# Side-chain swaps in a minibinder for a Dialister universal stress protein

The target, a universal stress protein from Dialister: MIIMEIKTILIPVDGSEPAENAFRYGVGLAEENGATIVLLHVLDANETYYATNRVMLAGGMLDERKETAQRVMDQMKSQVPEGITCKTVIAAGVPGETACRTAKEENADLIVVGNSGKGAISSFVMGSVSRYIIHHVHCPVLVVK

The starting binder, 63 residues long: MEEESQTFELYFPDGTSAYLKFNNGGEVEVSLRDKDGKVIEVEVYNSKSAIAIILLLLLLRRR

This is the structural model for those sequences.
């Protein structure tokens, strides 16, 4: 039997409770394996366009979103136990596609996602982002319900 | 113990999957599914550690 090593776990986060719940289990898995955690936040291109169209002239709103994302990522990173390497990534794009691209770039061996994300109608329905990742990524996907 | 009911789904790149359901009494029911989504096996483990079962499935299904 060849034992697969789990060296890198990608955990996409969007600030929602399902994503934070998934993060907890991802940390537990990293702890048991000594794996590196890659925390990913995607600045959704559609959300950015929509906000720009409705409210602001220049890029001040984009800068504020990046600063808020970084603070959230730093706070989550601080919750990772000492001795576990945690890398944070903030990227702009379509969330599902960006997560799959980041997973390949970081050589992720596992992706841990919540059942739903921001704006989800029901926690029992798998979100479109998670479904996209499951069908396109090169490694196993753990969905925490 | 009832408040610790949790479910997990583990999807593999080959299209197969596992559905994990924790029940009362410290048992985990694992339903293995083929590429078409059909349940092909149901296993029951005595464990309260979701992480332990998930790691076991990752090791077994990779070979």

The site spans a target strand (Val141 to Val144), a helix face (Tyr25, Leu29, Glu32) and nearby loops. The binder's first strand pairs with the target strand, and its helix lies alongside. All structures and outcomes here are computed, not measured.

Swapped residues belong to the binder, and their contacts to the target. Each variant is built on the best design so far and compared with it.

## Phe8Ile/Leu10Tyr

Phe8 rests on target Tyr25, Leu142 and Val144, and Leu10 on Leu142. What is the effect of these swaps on binding?

Prediction: Strongly negative. No reliable complex emerges. A smaller residue at 8 and a bulkier, more polar one at 10 may both fit this hydrophobic patch poorly.

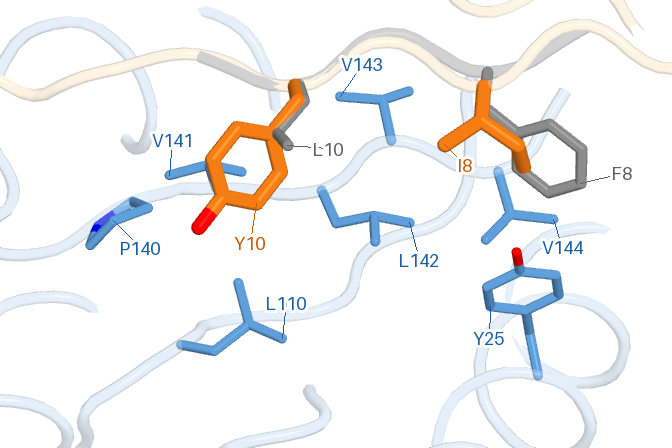
Phe8Ile/Leu10Tyr near target Tyr25, Leu142 and Val144, with old side chains gray, new ones orange and target residues blue. The close-ups each come from a single predicted structure, whose polar contacts are dashed; a bond that most other predictions lack is treated as absent in the text.

## Leu10Glu/Pro13Ile/Arg62Val

Leu10 touches target Leu142, Pro13 sits against His138, Cys139 and Pro140, and Arg62 meets Met4. Might this variant bind more poorly?

Prediction: Yes, far more poorly. Its placement is uncertain. Burying a charge beside Leu142 is a plausible cause, though either other swap could contribute.

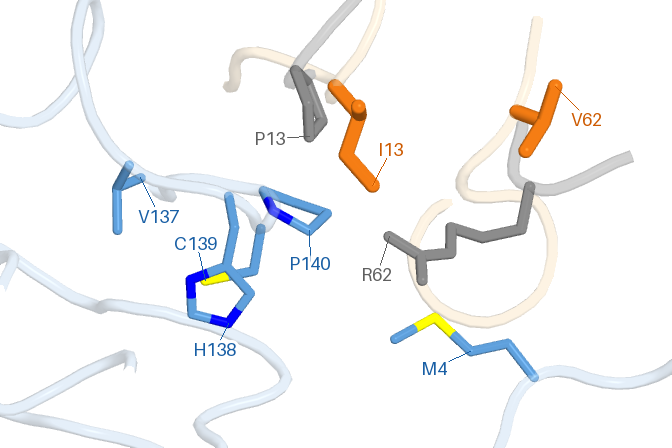
Pro13Ile/Arg62Val laid onto the earlier pose, near target Met4, His138 and Pro140.

## Gln6Arg/Thr7Pro/Leu59Lys

Gln6 hydrogen-bonds to target Tyr25, Thr7 makes a backbone bond with Lys145, and Leu59 grazes Ile3 and Met4. Would these swaps be an upgrade?

Prediction: No, a downgrade. Arg6 leaves Tyr25 for the Lys145 backbone, Pro7 loses its backbone bond, and Lys59 touches Ile2. The strand pairing may be loosened at this end.

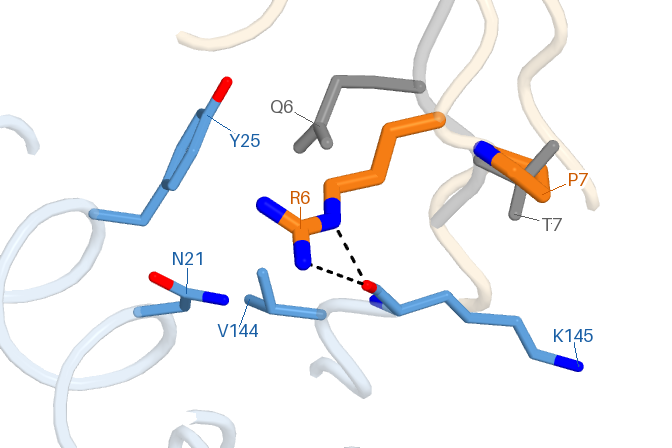
Gln6Arg/Thr7Pro beside target Tyr25 and Lys145.

## Glu9Arg/Arg63Val

Glu9 pairs with the backbone of target Val143 and forms a salt bridge with Lys145. Arg63 has no lasting contact. Do the swaps strengthen, weaken or preserve binding?

Prediction: They weaken it greatly. No dependable pose is found, probably because Arg9 brings a positive charge up against Lys145.

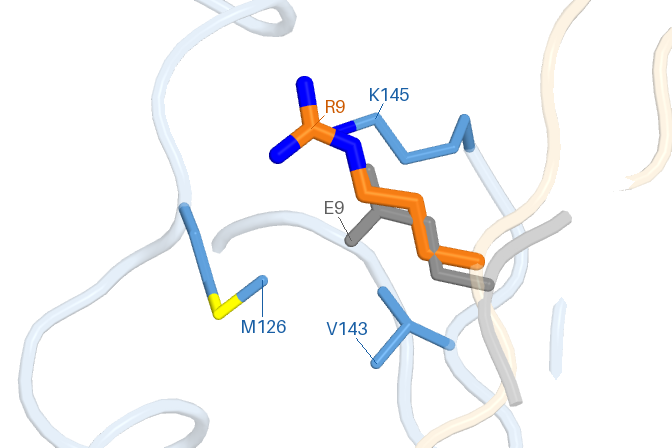
Glu9Arg laid onto the earlier pose, near target Val143 and Lys145.

## Tyr11Pro/Leu58Phe

Tyr11 covers target Met126, Ile134 and Val143 and bonds to the Val141 backbone. Leu58 nestles among Ile6, Leu110 and Pro140. How is binding affected?

Prediction: Very negatively. The binder has no convincing placement. Proline lacks the amide hydrogen used in strand pairing, and Phe58 may crowd its pocket.

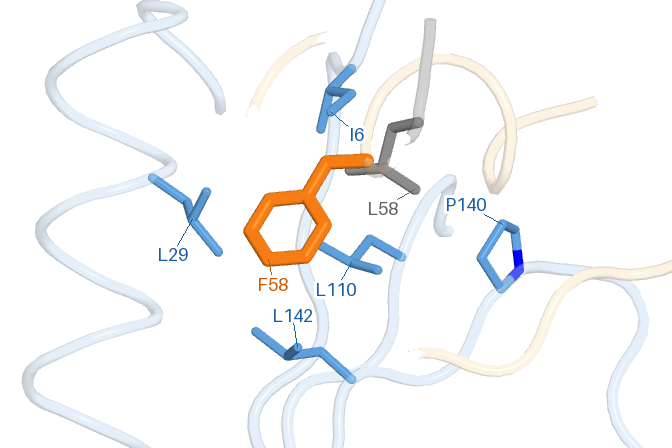
Leu58Phe laid onto the earlier pose, among target Ile6, Leu110 and Pro140.

## Phe8Arg/Leu59Thr

Phe8 lies across target Tyr25, Leu142 and Val144, while Leu59 just brushes Ile3 and Met4. Should we expect poorer binding or better?

Prediction: Poorer. Arg8 keeps Tyr25 and Val144 but loses Leu142, and binder Thr7 releases Lys145. New packing by Thr59 on Ile3 and binder Ile54 on Tyr25 apparently cannot make up for the lost ring.

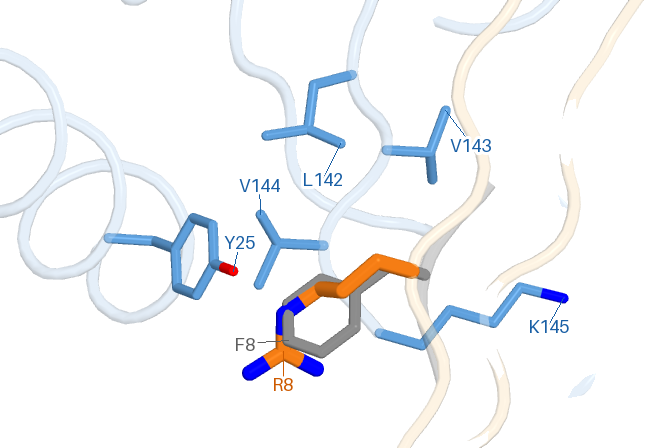
Phe8Arg beside target Tyr25, Leu142 and Val144.

## Met1Gln/Thr16Ser/Ala52Arg

Met1 at the terminus, Thr16 in the second strand and Ala52 in the helix all lack steady target contacts. Would these swaps be an upgrade?

Prediction: Yes, an upgrade, and all three are carried forward. Only Arg52 reaches the target, brushing Glu32. Opposite charges may help, but so faint a contact does not settle the cause.

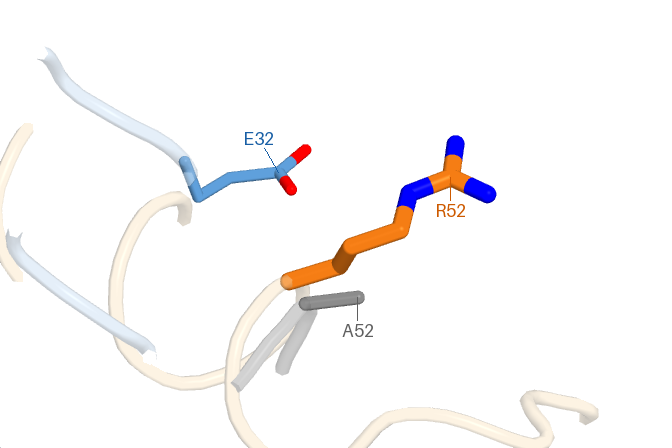
Ala52Arg near target Glu32.

## Glu9Lys/Pro13Phe/Arg62Pro

Glu9 bridges to target Lys145, Pro13 fits against the His138 to Pro140 loop, and Arg62 now bonds to the Glu5 backbone. Is binding strengthened, weakened or preserved?

Prediction: Greatly weakened. No trustworthy pose results. A positive residue again faces Lys145, although the other two swaps could also distort their loops.

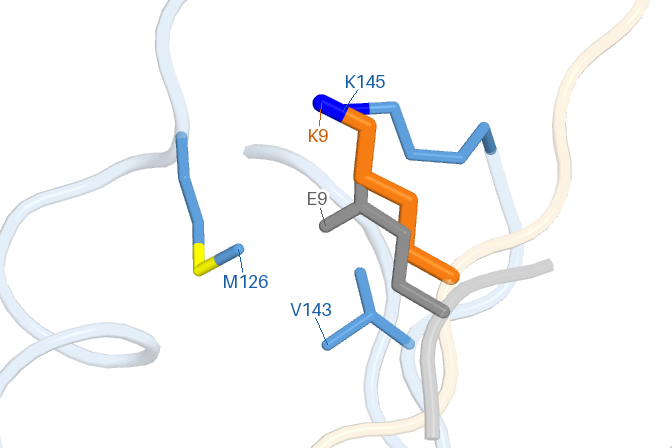
Glu9Lys laid onto the earlier pose, near target Val143 and Lys145.

## Thr7Pro/Leu55Ile

Thr7 holds the backbone of target Lys145, and Leu55 lies against Leu29 and Glu32. What is the effect on binding?

Prediction: Negative. Pro7 keeps the backbone bond this time, and Ile55 adds Asn33, but binder Gln6 stops packing on Tyr25. A stiffer loop may be responsible, though the contacts say little.

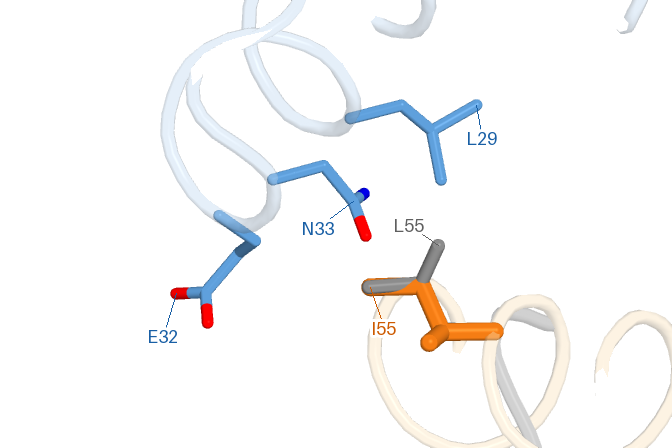
Leu55Ile beside target Leu29, Glu32 and Asn33.

## Thr7Pro/Tyr11Phe/Ile51Phe

Thr7 bonds to target Lys145, Tyr11 covers Met126, Ile134 and Val143, and Ile51 meets Gly28, Leu29 and Glu32. Might this variant bind more poorly?

Prediction: Yes, poorer binding is expected. Phe51 adds Tyr25, but Phe11 loses Met126, Pro7 loses its backbone bond, and binder Glu9 parts from Lys145. Proline at 7 is a recurring suspect.

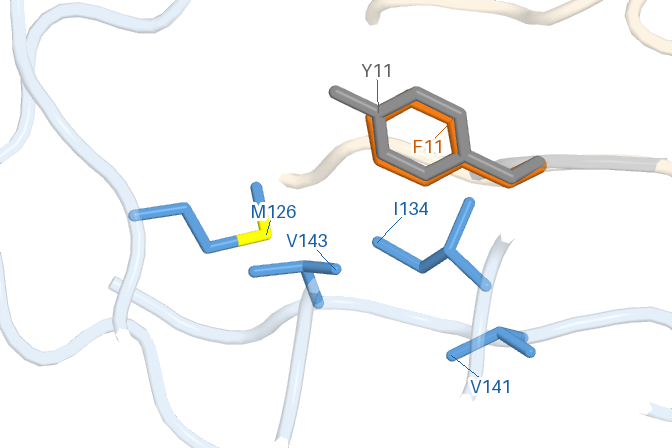
Tyr11Phe among target Met126, Ile134 and Val143.

## Phe8Val/Arg62Tyr

Phe8 spans target Tyr25, Leu142 and Val144, and Arg62 bonds to the Glu5 backbone. Would these swaps improve binding?

Prediction: No, a downgrade. Val8 misses Val144, and Tyr62 moves to Pro140. The binder helix gains contacts with Tyr25 and Met4, yet valine is probably too small to replace the ring.

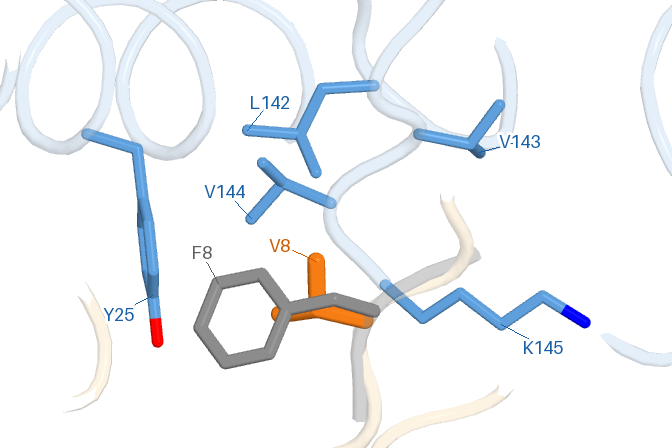
Phe8Val beside target Tyr25, Leu142 and Val144.

## Gln6Asp/Arg52Ala/Leu55Glu

Gln6 bonds to target Tyr25, Arg52 grazes Glu32, and Leu55 touches Leu29 and Glu32. Do the swaps strengthen, weaken or preserve binding?

Prediction: They roughly preserve it, and are not kept. Asp6 and Ala52 make no steady contact, while Glu55 bonds to Asn33 but sits near the like-charged Glu32. Binder Ser5 picks up bonds to Asn21 and Tyr25, perhaps offsetting the losses.

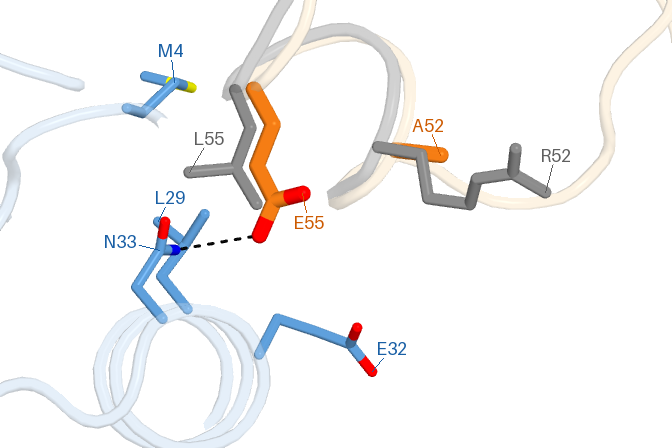
Arg52Ala/Leu55Glu near target Leu29, Glu32 and Asn33.

## Leu10Phe/Tyr11Val

Leu10 rests on target Leu142, and Tyr11 on Met126, Ile134 and Val143. What happens to binding?

Prediction: It suffers greatly. Phe10 still touches Leu142, and Val11 keeps its backbone bond, but the valine side chain reaches only Ile134. Uncovering Met126 and Val143 is probably costly, and Phe10 may be too bulky.

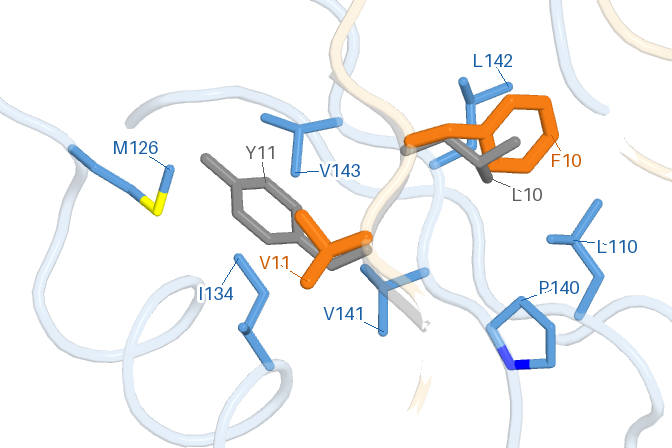
Leu10Phe/Tyr11Val near target Met126, Ile134, Leu142 and Val143.

## Phe12Tyr/Ile51Phe/Leu58Ile

Phe12 touches target Pro140, Ile51 meets Gly28, Leu29 and Glu32, and Leu58 contacts Ile6, Leu110 and Pro140. Should binding be poorer or better?

Prediction: Poorer. Tyr12 keeps Pro140 and Phe51 again adds Tyr25, but Ile58 loses Pro140. Leucine's shape may suit that pocket better, though no swap is isolated.

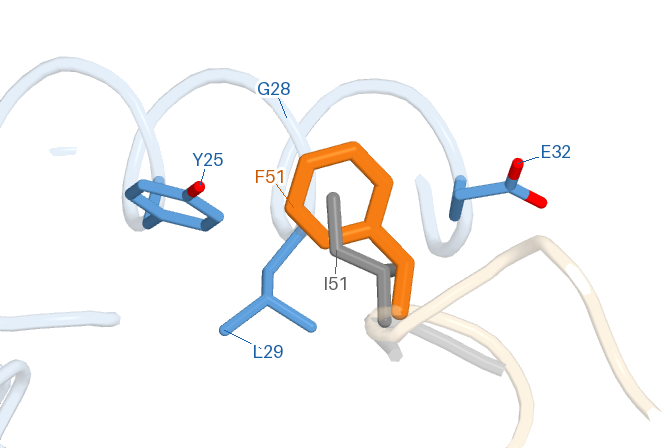
Ile51Phe beside target Tyr25, Gly28, Leu29 and Glu32.

## Glu9Asp/Arg62Lys

Glu9 forms its salt bridge with target Lys145, and Arg62 bonds to the Glu5 backbone. Would these swaps be an upgrade?

Prediction: No, more of a wash, so neither is kept. Asp9 retains the salt bridge and strand pairing, while Lys62 has no lasting contact. The bond to Glu5 seems to matter little.

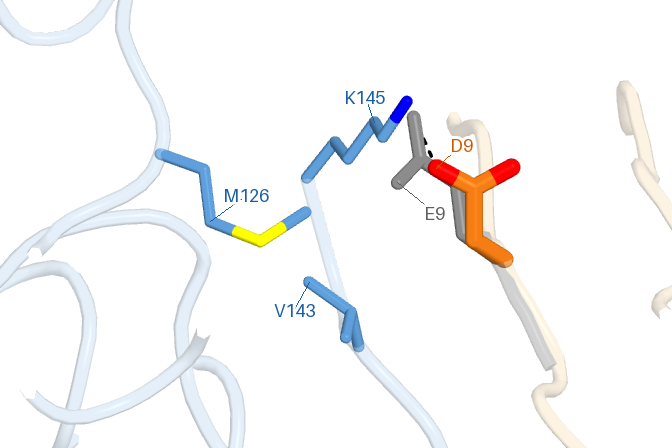
Glu9Asp near target Val143 and Lys145.

## Glu9Asn/Tyr11Phe

Glu9 engages target Val143 and Lys145, and Tyr11 covers Met126, Ile134 and Val143. Is binding strengthened, weakened or preserved?

Prediction: Strengthened, and both swaps are carried forward. Asn9 gives up the salt bridge but keeps the backbone pairing, and Phe11 retains all of tyrosine's contacts. Elsewhere, binder Gln6 bonds to Asn21, Ile51 reaches Tyr25, and Arg52 settles on Glu32. Shedding a charge and a hydroxyl may make this strand easier to bury.

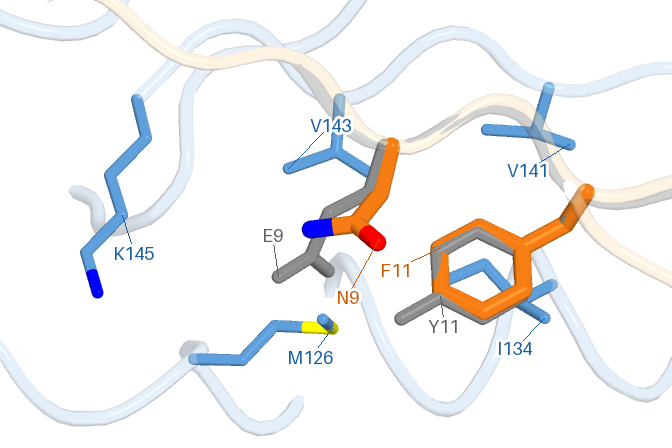
Glu9Asn/Tyr11Phe near target Met126, Ile134, Val143 and Lys145.

## Phe8Val/Arg62Met

Phe8 lies on target Tyr25, Leu142 and Val144. Arg62 now touches Met4 and Ile6 and forms a salt bridge with Asp109. What is the effect on binding?

Prediction: Strongly negative. Val8 keeps the same neighbors, but Met62 retains only Ile6, and binder Gln6 loses Asn21. Thinner packing at 8 and the missing salt bridge may both count.

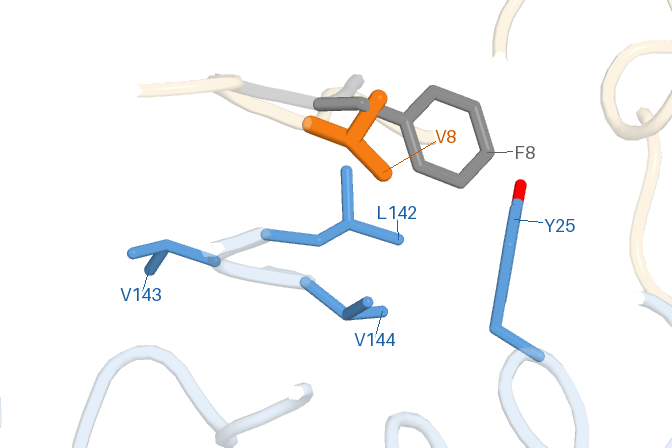
Phe8Val beside target Tyr25, Leu142 and Val144.

## Gln6Arg/Asn9Glu/Ile51Phe

Gln6 contacts target Asn21, Tyr25 and the Lys145 backbone, and Asn9 pairs with Val143. Ile51 spans Tyr25, Gly28, Leu29 and Glu32. Might this variant bind more poorly?

Prediction: Yes, poorer binding is expected. Glu9 restores the Lys145 salt bridge, but Arg6 holds only Tyr25. Phe51 gains no partners, and binder Arg52 stops packing on Glu32, possibly displaced by the ring.

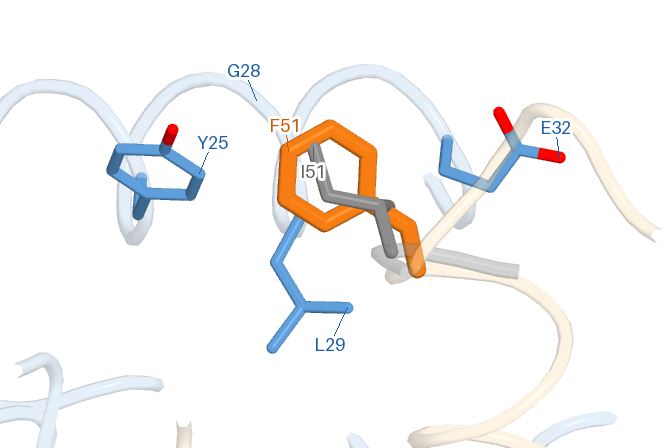
Ile51Phe beside target Tyr25, Gly28, Leu29 and Glu32.

## The resulting design

The best design overall carries Met1Gln/Glu9Asn/Tyr11Phe/Thr16Ser/Ala52Arg. It is predicted to bind far better than the starting binder, with a confidently modelled interface.

Its sequence: QEEESQTFNLFFPDGSSAYLKFNNGGEVEVSLRDKDGKVIEVEVYNSKSAIRIILLLLLLRRR

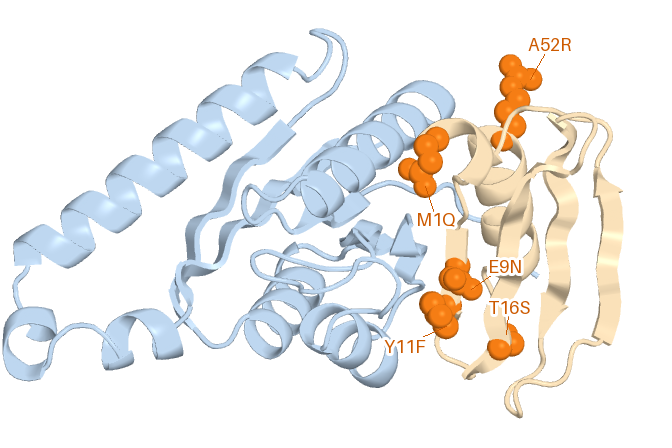
The final complex, with the target pale blue, the binder pale orange and side chains that differ from the start as orange spheres.

## What this target wants

The predictions favor a binder strand whose backbone pairs with target Val141, Val143 and Lys145. Its side chains cover hydrophobic ground: Phe8 on Tyr25, Leu142 and Val144, Leu10 on Leu142, and an aromatic ring at 11 on Met126, Ile134 and Val143. Binder Phe12 and Pro13 sit against target Pro140. Position 9 accepts asparagine or an acid, so a salt bridge there appears optional.

On the binder helix, the favored designs keep Ile51 and Ile54 against target Leu29, and Leu58 among Ile6, Leu110 and Pro140. At the rim, binder Arg52 and Arg62 pair with target Glu32 and Asp109, though positions 6, 52, 55 and 62 each tolerate some change.

The predictions disfavor positive charge at binder position 9, proline at 7 or 11, loss of the ring at 8 or 11, phenylalanine at 51, and the replacements tried at 10, 13 and 58. Because every variant combines swaps, these preferences remain inferences.